# Reshaping a minibinder against a GCN5-related N-acetyltransferase

We begin with a 63-residue minibinder that lays its beta strands against a mostly helical patch of its target, a GCN5-related N-acetyltransferase from Actinomycetota. Every structure and binding outcome here is a computed prediction, untested by experiment.

Here is the starting design: MEFRIRIGDYEVYYRAVGSDEELTEEDVLEILKFALFVFEEGNSIIFYVRYKGIAWRFIFKLA

And here is the target: MTGSGRGHRRGAAPGTPADQAGPRGPSGVRLTRRLRLDPIGPEHARELWRLHRDPGVARWYGGRWTRGEAWESALHMERAWETDGVHKWIAHDRWTGELVGRGGLSRAVVDSLWCLEVGWAVRECFWGLGYASEIGRAGLEFAFDHLGADEVVSFTEVHNLRSRAVMERLGFGYAREIRHGGEPFALYLIRRP

Co-folded model of the target and the binder:
Amino acid sequence: MTGSGRGHRRGAAPGTPADQAGPRGPSGVRLTRRLRLDPIGPEHARELWRLHRDPGVARWYGGRWTRGEAWESALHMERAWETDGVHKWIAHDRWTGELVGRGGLSRAVVDSLWCLEVGWAVRECFWGLGYASEIGRAGLEFAFDHLGADEVVSFTEVHNLRSRAVMERLGFGYAREIRHGGEPFALYLIRRP
Amino acid sequence: MEFRIRIGDYEVYYRAVGSDEELTEEDVLEILKFALFVFEEGNSIIFYVRYKGIAWRFIFKLA
Repeated sequence: MTGSGRGHRRGAAPGTPADQAGPRGPSGVRLTRRLRLDPIGPEHARELWRLHRDPGVARWYGGRWTRGEAWESALHMERAWETDGVHKWIAHDRWTGELVGRGGLSRAVVDSLWCLEVGWAVRECFWGLGYASEIGRAGLEFAFDHLGADEVVSFTEVHNLRSRAVMERLGFGYAREIRHGGEPFALYLIRRP
Repeated sequence: MEFRIRIGDYEVYYRAVGSDEELTEEDVLEILKFALFVFEEGNSIIFYVRYKGIAWRFIFKLA
């Protein structure tokens, strides 16, 4: 399942220690029921390139990435982890090591305001199995428990019904339509419990 | 800034983010041990490398 999550804000709950470790150290790694989530860095560039060749992923990100774009994106994500203590994870099956997708949080600007957003891009062969929800839930836990965020947003094209359903299952409420890259997007918001 | 060096039969073009250091052949060979993403494109072999905090791209073309 592919979602173009952008823009958000904070909250907290029990779980991962909020003050731990450097941007890409062990505290940035998360385990879910089926996934290992590692902070994205340049060692993941090949996997990002492969992921963004997947038809289900490429459809929602304006086509396939070049290898150079994947490298530059991985470097950017590493810098964001170093600077902000947060960005996206690469997601592997925790037992087989198979690449499932990427997702988690990033800082975004929505209507000229800084937000913390959650999103996901899941390989099409893994759609319908709850992986996007699993990644999104890990992102919300990190935002609320580790970062102390008060709210998080997520947004996607108005016609991306699969991602909107994931947002609703995670407990997001629809907020409004926004413009992103000249296209209408549905913005969702969740506040810290 | 892109630099150039000949290594064996290859013309090697390289650059780094945040560095304009010119490298010797020995430097290039040491750095390449840490390549993270290597592939062929046309008649070139491209290496993306992270080494001691610096991100490098090397392009090897047969001379």

Look first at the binder's third strand. Leu36 rests against target Pro42, Glu43 and Trp71, while Phe37 nestles among target Ala45, Arg46, Trp49 and Arg67. Val38 makes a backbone hydrogen bond to that same Arg46, and Phe39 lies against Arg67. On the fourth strand, Tyr48 meets target Trp71 and Arg50 forms a salt bridge with target Glu78. On the fifth, Ala55 touches target Leu75.

## Phe37Trp

Phe37Trp gives a predicted gain over the starting design. Tryptophan keeps the same target neighbours, Ala45, Arg46, Trp49 and Arg67, although binder Val38 loses its hydrogen bond. The broader ring may cover the target's tryptophan and arginine side chains more fully. This mutant becomes the current lead, the design we build on and compare against.

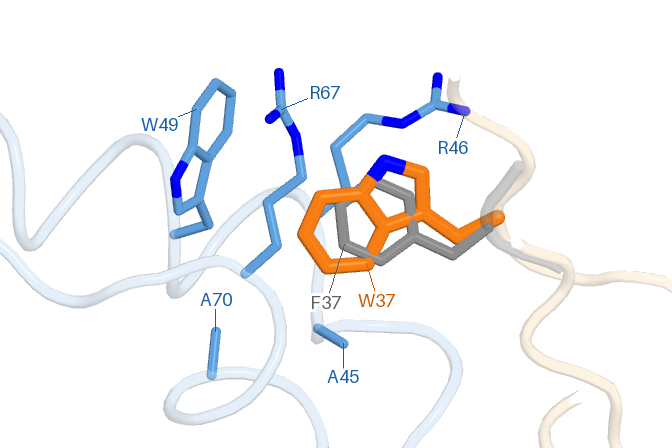
Phe37Trp, with the old binder laid onto the new pose, shows the old side chain in gray, the new in orange, and target Ala45, Arg46, Trp49 and Arg67 in blue. Throughout, dashed lines are the polar contacts of just the one model drawn; the text counts only contacts that most of the models share.

## Trp37Gln

With Trp37Gln, we see a large predicted loss. The mutant has no reliable placement on the target, so we cannot inspect its contacts. Presumably a small, polar amide cannot fill the space the ring occupies among target Ala45, Arg46, Trp49 and Arg67. We keep Trp37.

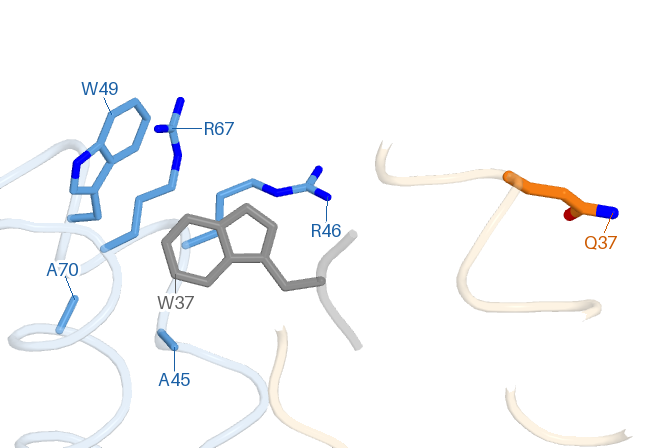
Trp37Gln is laid onto the earlier pose, beside target Ala45, Arg46, Trp49 and Arg67.

## Phe39Leu

Further along the third strand, Phe39Leu is predicted to bind much more weakly. Phenylalanine lies against target Arg67, whereas leucine leaves the whole binding arrangement uncertain. Both are hydrophobic, which suggests that the arginine favors a flat aromatic face. Phe39 stays.

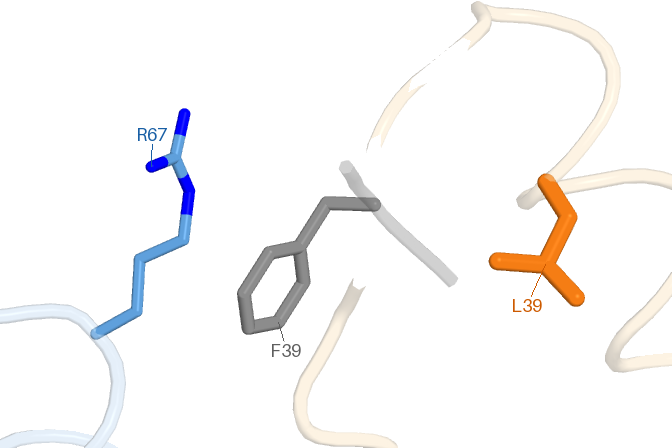
Phe39Leu is superimposed on the earlier pose next to target Arg67.

## Phe39Trp

Phe39Trp brings a predicted loss. The larger ring still meets target Arg67, so the contacts offer no clear explanation. Ring size or shape may matter as well as aromatic character, and the current lead stands.

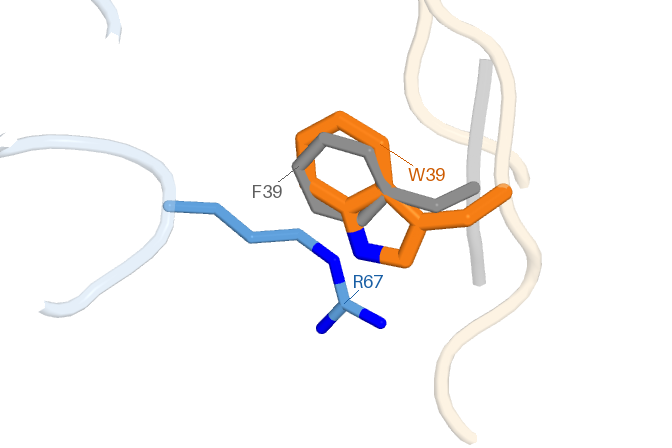
Phe39Trp appears with target Arg67.

## Ala55Gly

On the fifth strand, Ala55Gly is predicted to bind more tightly. Alanine sits against target Leu75, while glycine only grazes it and Trp71. Elsewhere, binder Val17 now reaches target Leu75, and binder Arg50 meets target Pro42. Removing a methyl group may let the surrounding sheet settle closer. We carry Gly55 forward alongside Trp37.

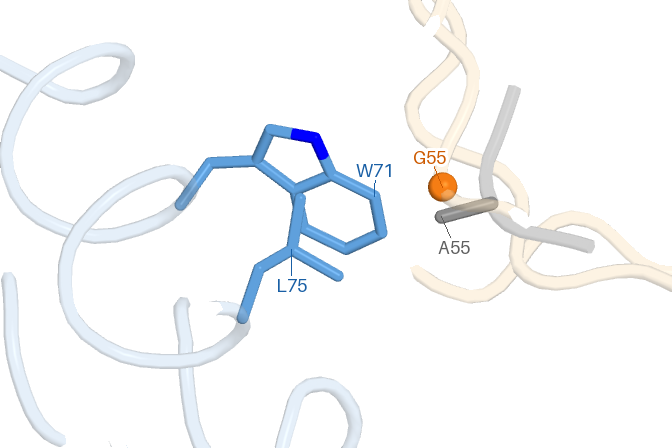
Ala55Gly is shown near target Trp71 and Leu75.

## Arg50Ile

The fourth-strand replacement Arg50Ile produces a predicted loss. Isoleucine keeps the contact with target Pro42 and adds Trp71, but has no charge to sustain the salt bridge with Glu78. That exchange alone does not establish the cause, since the side chain's shape changes too. We retain Arg50.

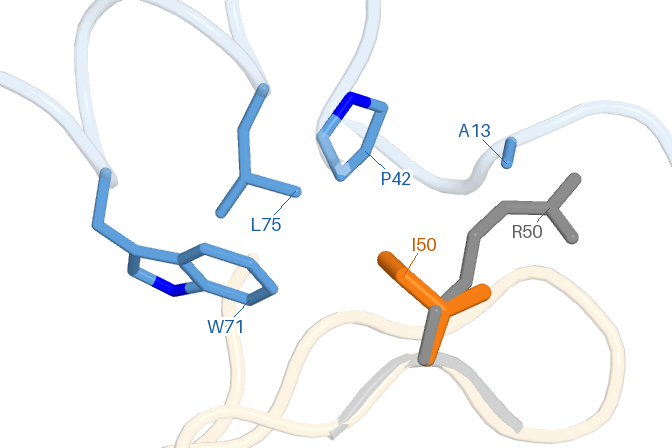
Arg50Ile, with the old binder laid onto the new pose, is seen with target Pro42, Trp71 and Leu75.

## Arg50Val

Arg50Val leaves predicted binding about level. Like isoleucine, valine touches target Pro42 and Trp71 and gives up the bridge to Glu78. So the missing bridge cannot by itself explain isoleucine's result; perhaps the smaller branched side chain fits more comfortably. With no advantage to the change, Arg50 stays.

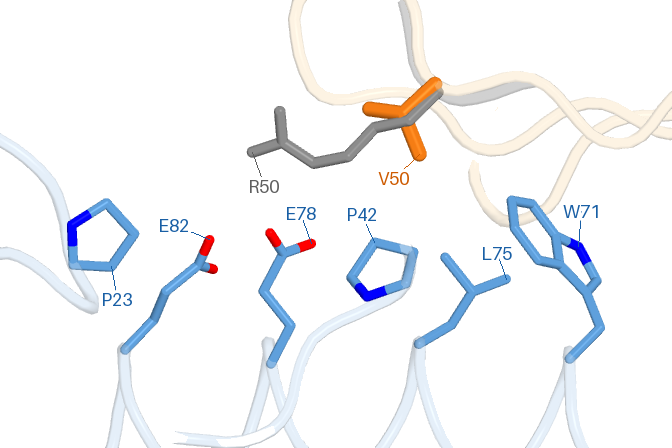
Arg50Val is drawn with target residues including Pro42, Trp71 and Glu78.

## Val17Met

On the second strand, Val17Met makes little difference to predicted binding. Methionine keeps valine's contact with target Leu75 and extends to Glu72, while binder Arg50 picks up a salt bridge with target Glu82. Extra contacts, then, need not add up to a better interface. The replacement is set aside.

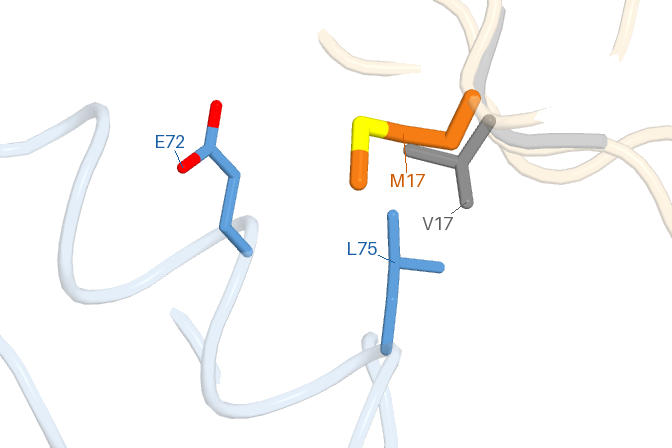
Val17Met sits beside target Glu72 and Leu75.

## Thr24Ser

The Thr24Ser mutant is predicted to bind about as well as the current lead. Neither side chain has a lasting contact with the target from this loop, which fits the indifference to a lost methyl group. Thr24 remains.

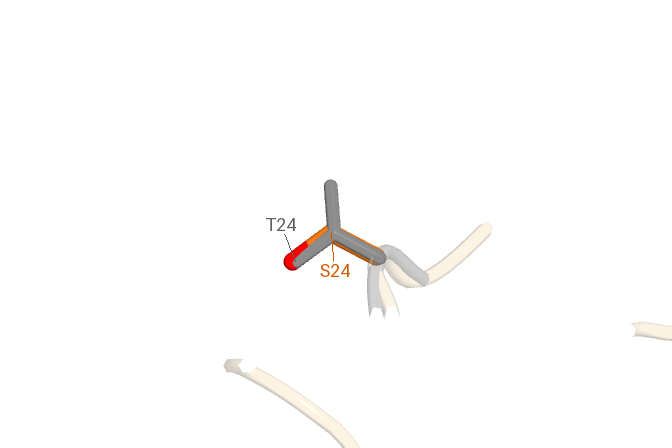
Thr24Ser is shown with the old binder laid onto the new pose and no target residue close enough to draw.

## Val17Tyr

Val17Tyr yields a predicted gain. Where valine touches only target Leu75, tyrosine spans Trp71, Glu72 and Leu75, and binder Tyr48 also gains a contact with target Arg67. Methionine reaches Glu72 without benefit, so the advantage may come from setting a rigid ring against Trp71, or from the added Tyr48 contact. Tyr17 joins Trp37 and Gly55 in the current lead.

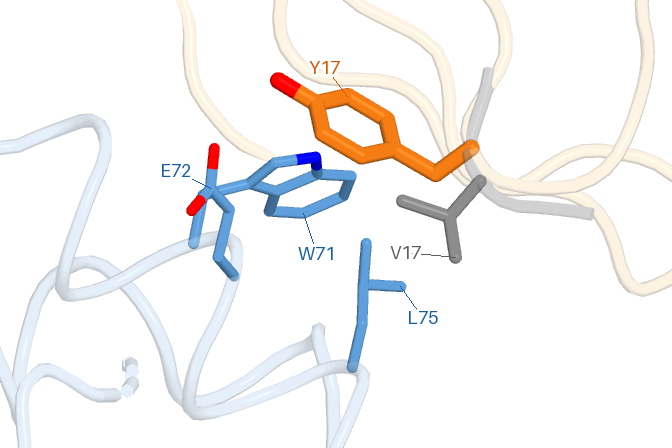
Val17Tyr is pictured with target Trp71, Glu72 and Leu75.

## Phe39Ala

For Phe39Ala, the predicted loss is large. Alanine removes the ring that lies against target Arg67, and no dependable bound structure emerges. As with leucine, the likely problem is the missing aromatic surface. We keep phenylalanine.

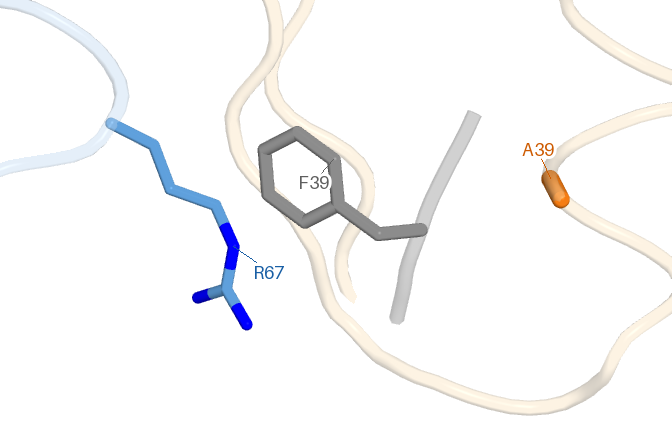
Phe39Ala is overlaid on the earlier pose beside target Arg67.

## Gly18Asp

Gly18Asp is predicted to bind far more weakly. This loop glycine has no persistent target contact, and the mutant cannot be placed with confidence, so contacts do not tell us why. The loop may need glycine's backbone freedom, or may tolerate a charge poorly next to binder Tyr17. Gly18 stays.

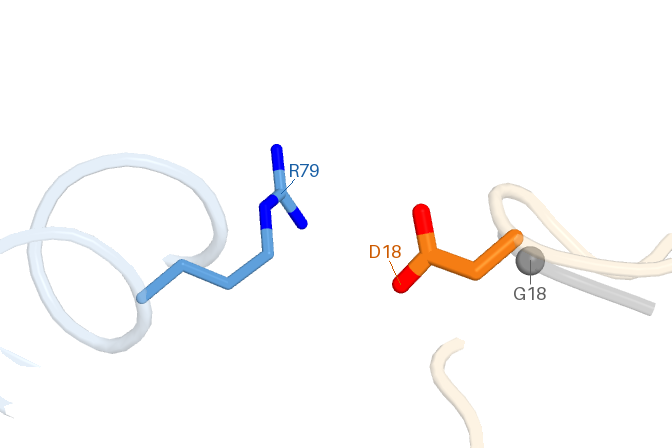
Gly18Asp is laid onto the earlier pose, with target Arg79 in view.

## Lys52Asn

Predicted binding is essentially unchanged by Lys52Asn. The binder shifts on the target, but neither lysine nor asparagine steadily engages it from this loop. The positive charge here seems dispensable, though we do not adopt the replacement.

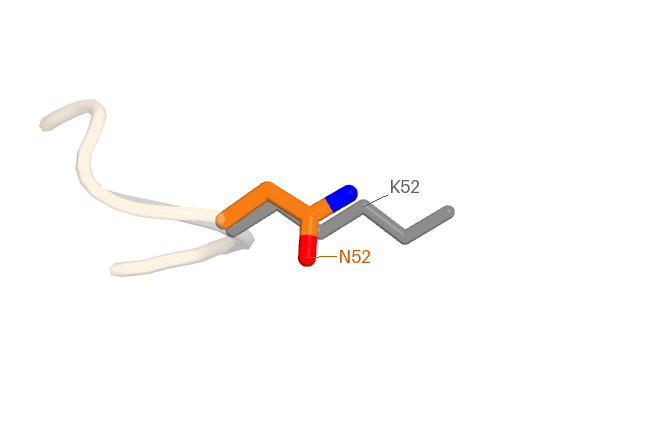
Lys52Asn appears without any target residue near enough to draw.

## Ile7Val

Ile7Val is neutral for predicted binding. This first-strand position makes no regular contact with the target before or after, and the binder appears to tolerate the shorter side chain. The current lead keeps Ile7.

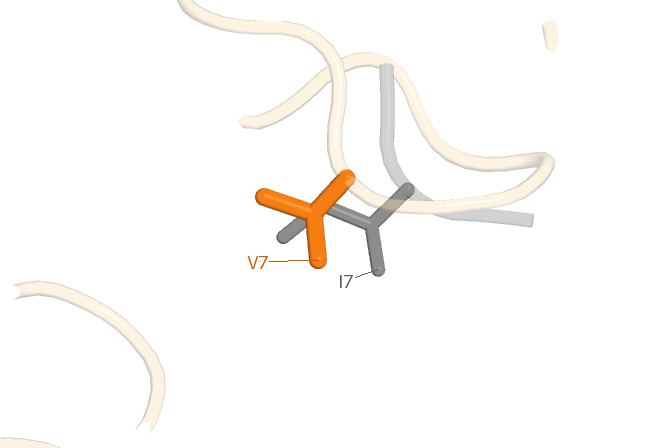
Ile7Val is seen close up, with no target residue within drawing range.

## Tyr48Trp

A large predicted loss follows Tyr48Trp on the fourth strand. Tryptophan retains tyrosine's contacts with target Arg67 and Trp71 and adds Gly68, so no lost partner accounts for it. The bulkier ring may fit awkwardly against the helix, or tyrosine's hydroxyl may matter. We stay with Tyr48.

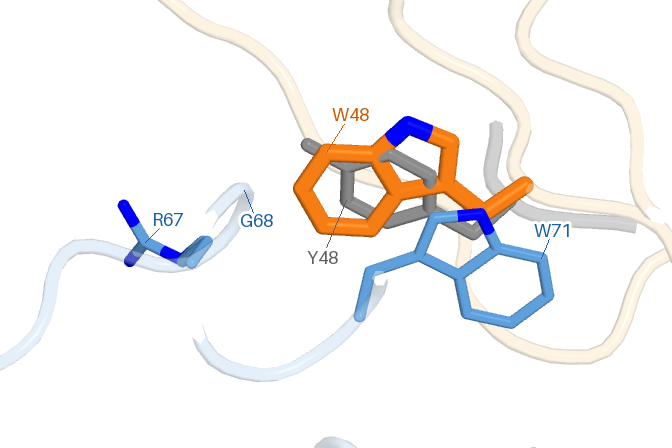
Tyr48Trp is displayed with target Arg67, Gly68 and Trp71.

## Phe39Glu

The Phe39Glu mutant is predicted to bind much more weakly. Glutamate still touches target Arg67 and adds a salt bridge to target Arg46, while binder Glu41 pairs with Arg67. Pairing charges means stripping away some of their water, and these bridges apparently cannot make up for the lost ring. Phe39 is retained.

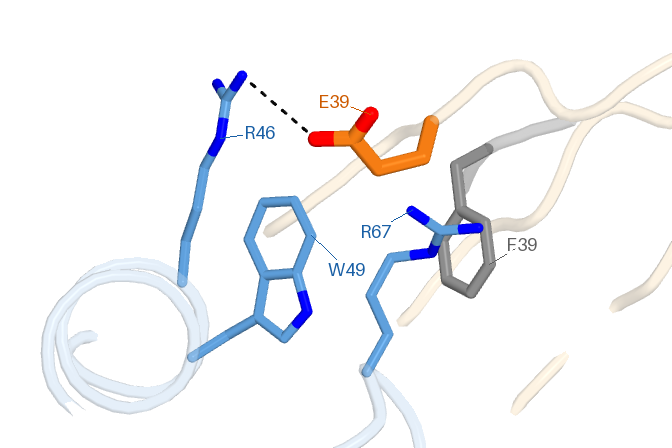
Phe39Glu is shown among target Arg46, Trp49 and Arg67.

## Val17Tyr/Phe37Trp/Ala55Gly

The best design overall carries Val17Tyr/Phe37Trp/Ala55Gly. It is predicted to bind far more tightly than the starting design, and its interface is modelled with confidence.

Here is its sequence: MEFRIRIGDYEVYYRAYGSDEELTEEDVLEILKFALWVFEEGNSIIFYVRYKGIGWRFIFKLA

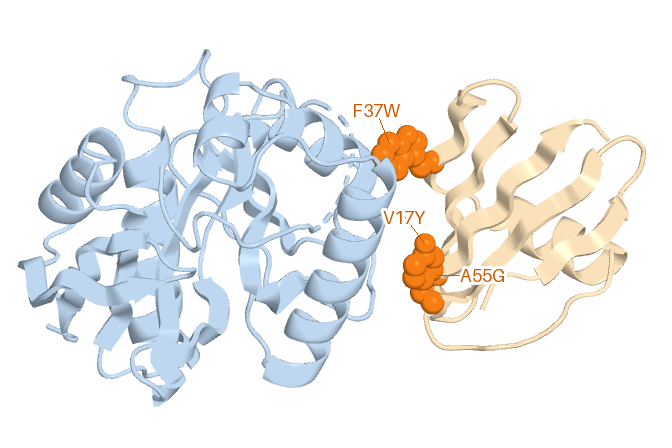
The whole complex shows the target in pale blue and the binder in pale orange, with Val17Tyr/Phe37Trp/Ala55Gly marked by orange spheres.

So what does this target want from a binder? The predictions favor aromatic side chains presented from the strands, each sized for its own site. At binder position 37, that means tryptophan among target Ala45, Arg46, Trp49 and Arg67. At 39, it means phenylalanine against target Arg67. Tyrosine suits both position 48, against target Arg67 and Trp71, and position 17, across target Trp71, Glu72 and Leu75.

Around those rings, binder Leu36 supplies hydrophobic contact with target Pro42 and Trp71, though no mutant tests it. Glycine is preferred to alanine at binder position 55. Position 50 accepts either arginine, with its bridge to target Glu78, or the compact valine, but fares worse with isoleucine.

The predictions argue against removing the rings at binder positions 37 and 39, enlarging those at 39 and 48 to tryptophan, or putting aspartate in place of Gly18. And although the target's arginines might seem to invite an acidic partner, at position 39 the predictions favor a well-fitted aromatic ring over added salt bridges.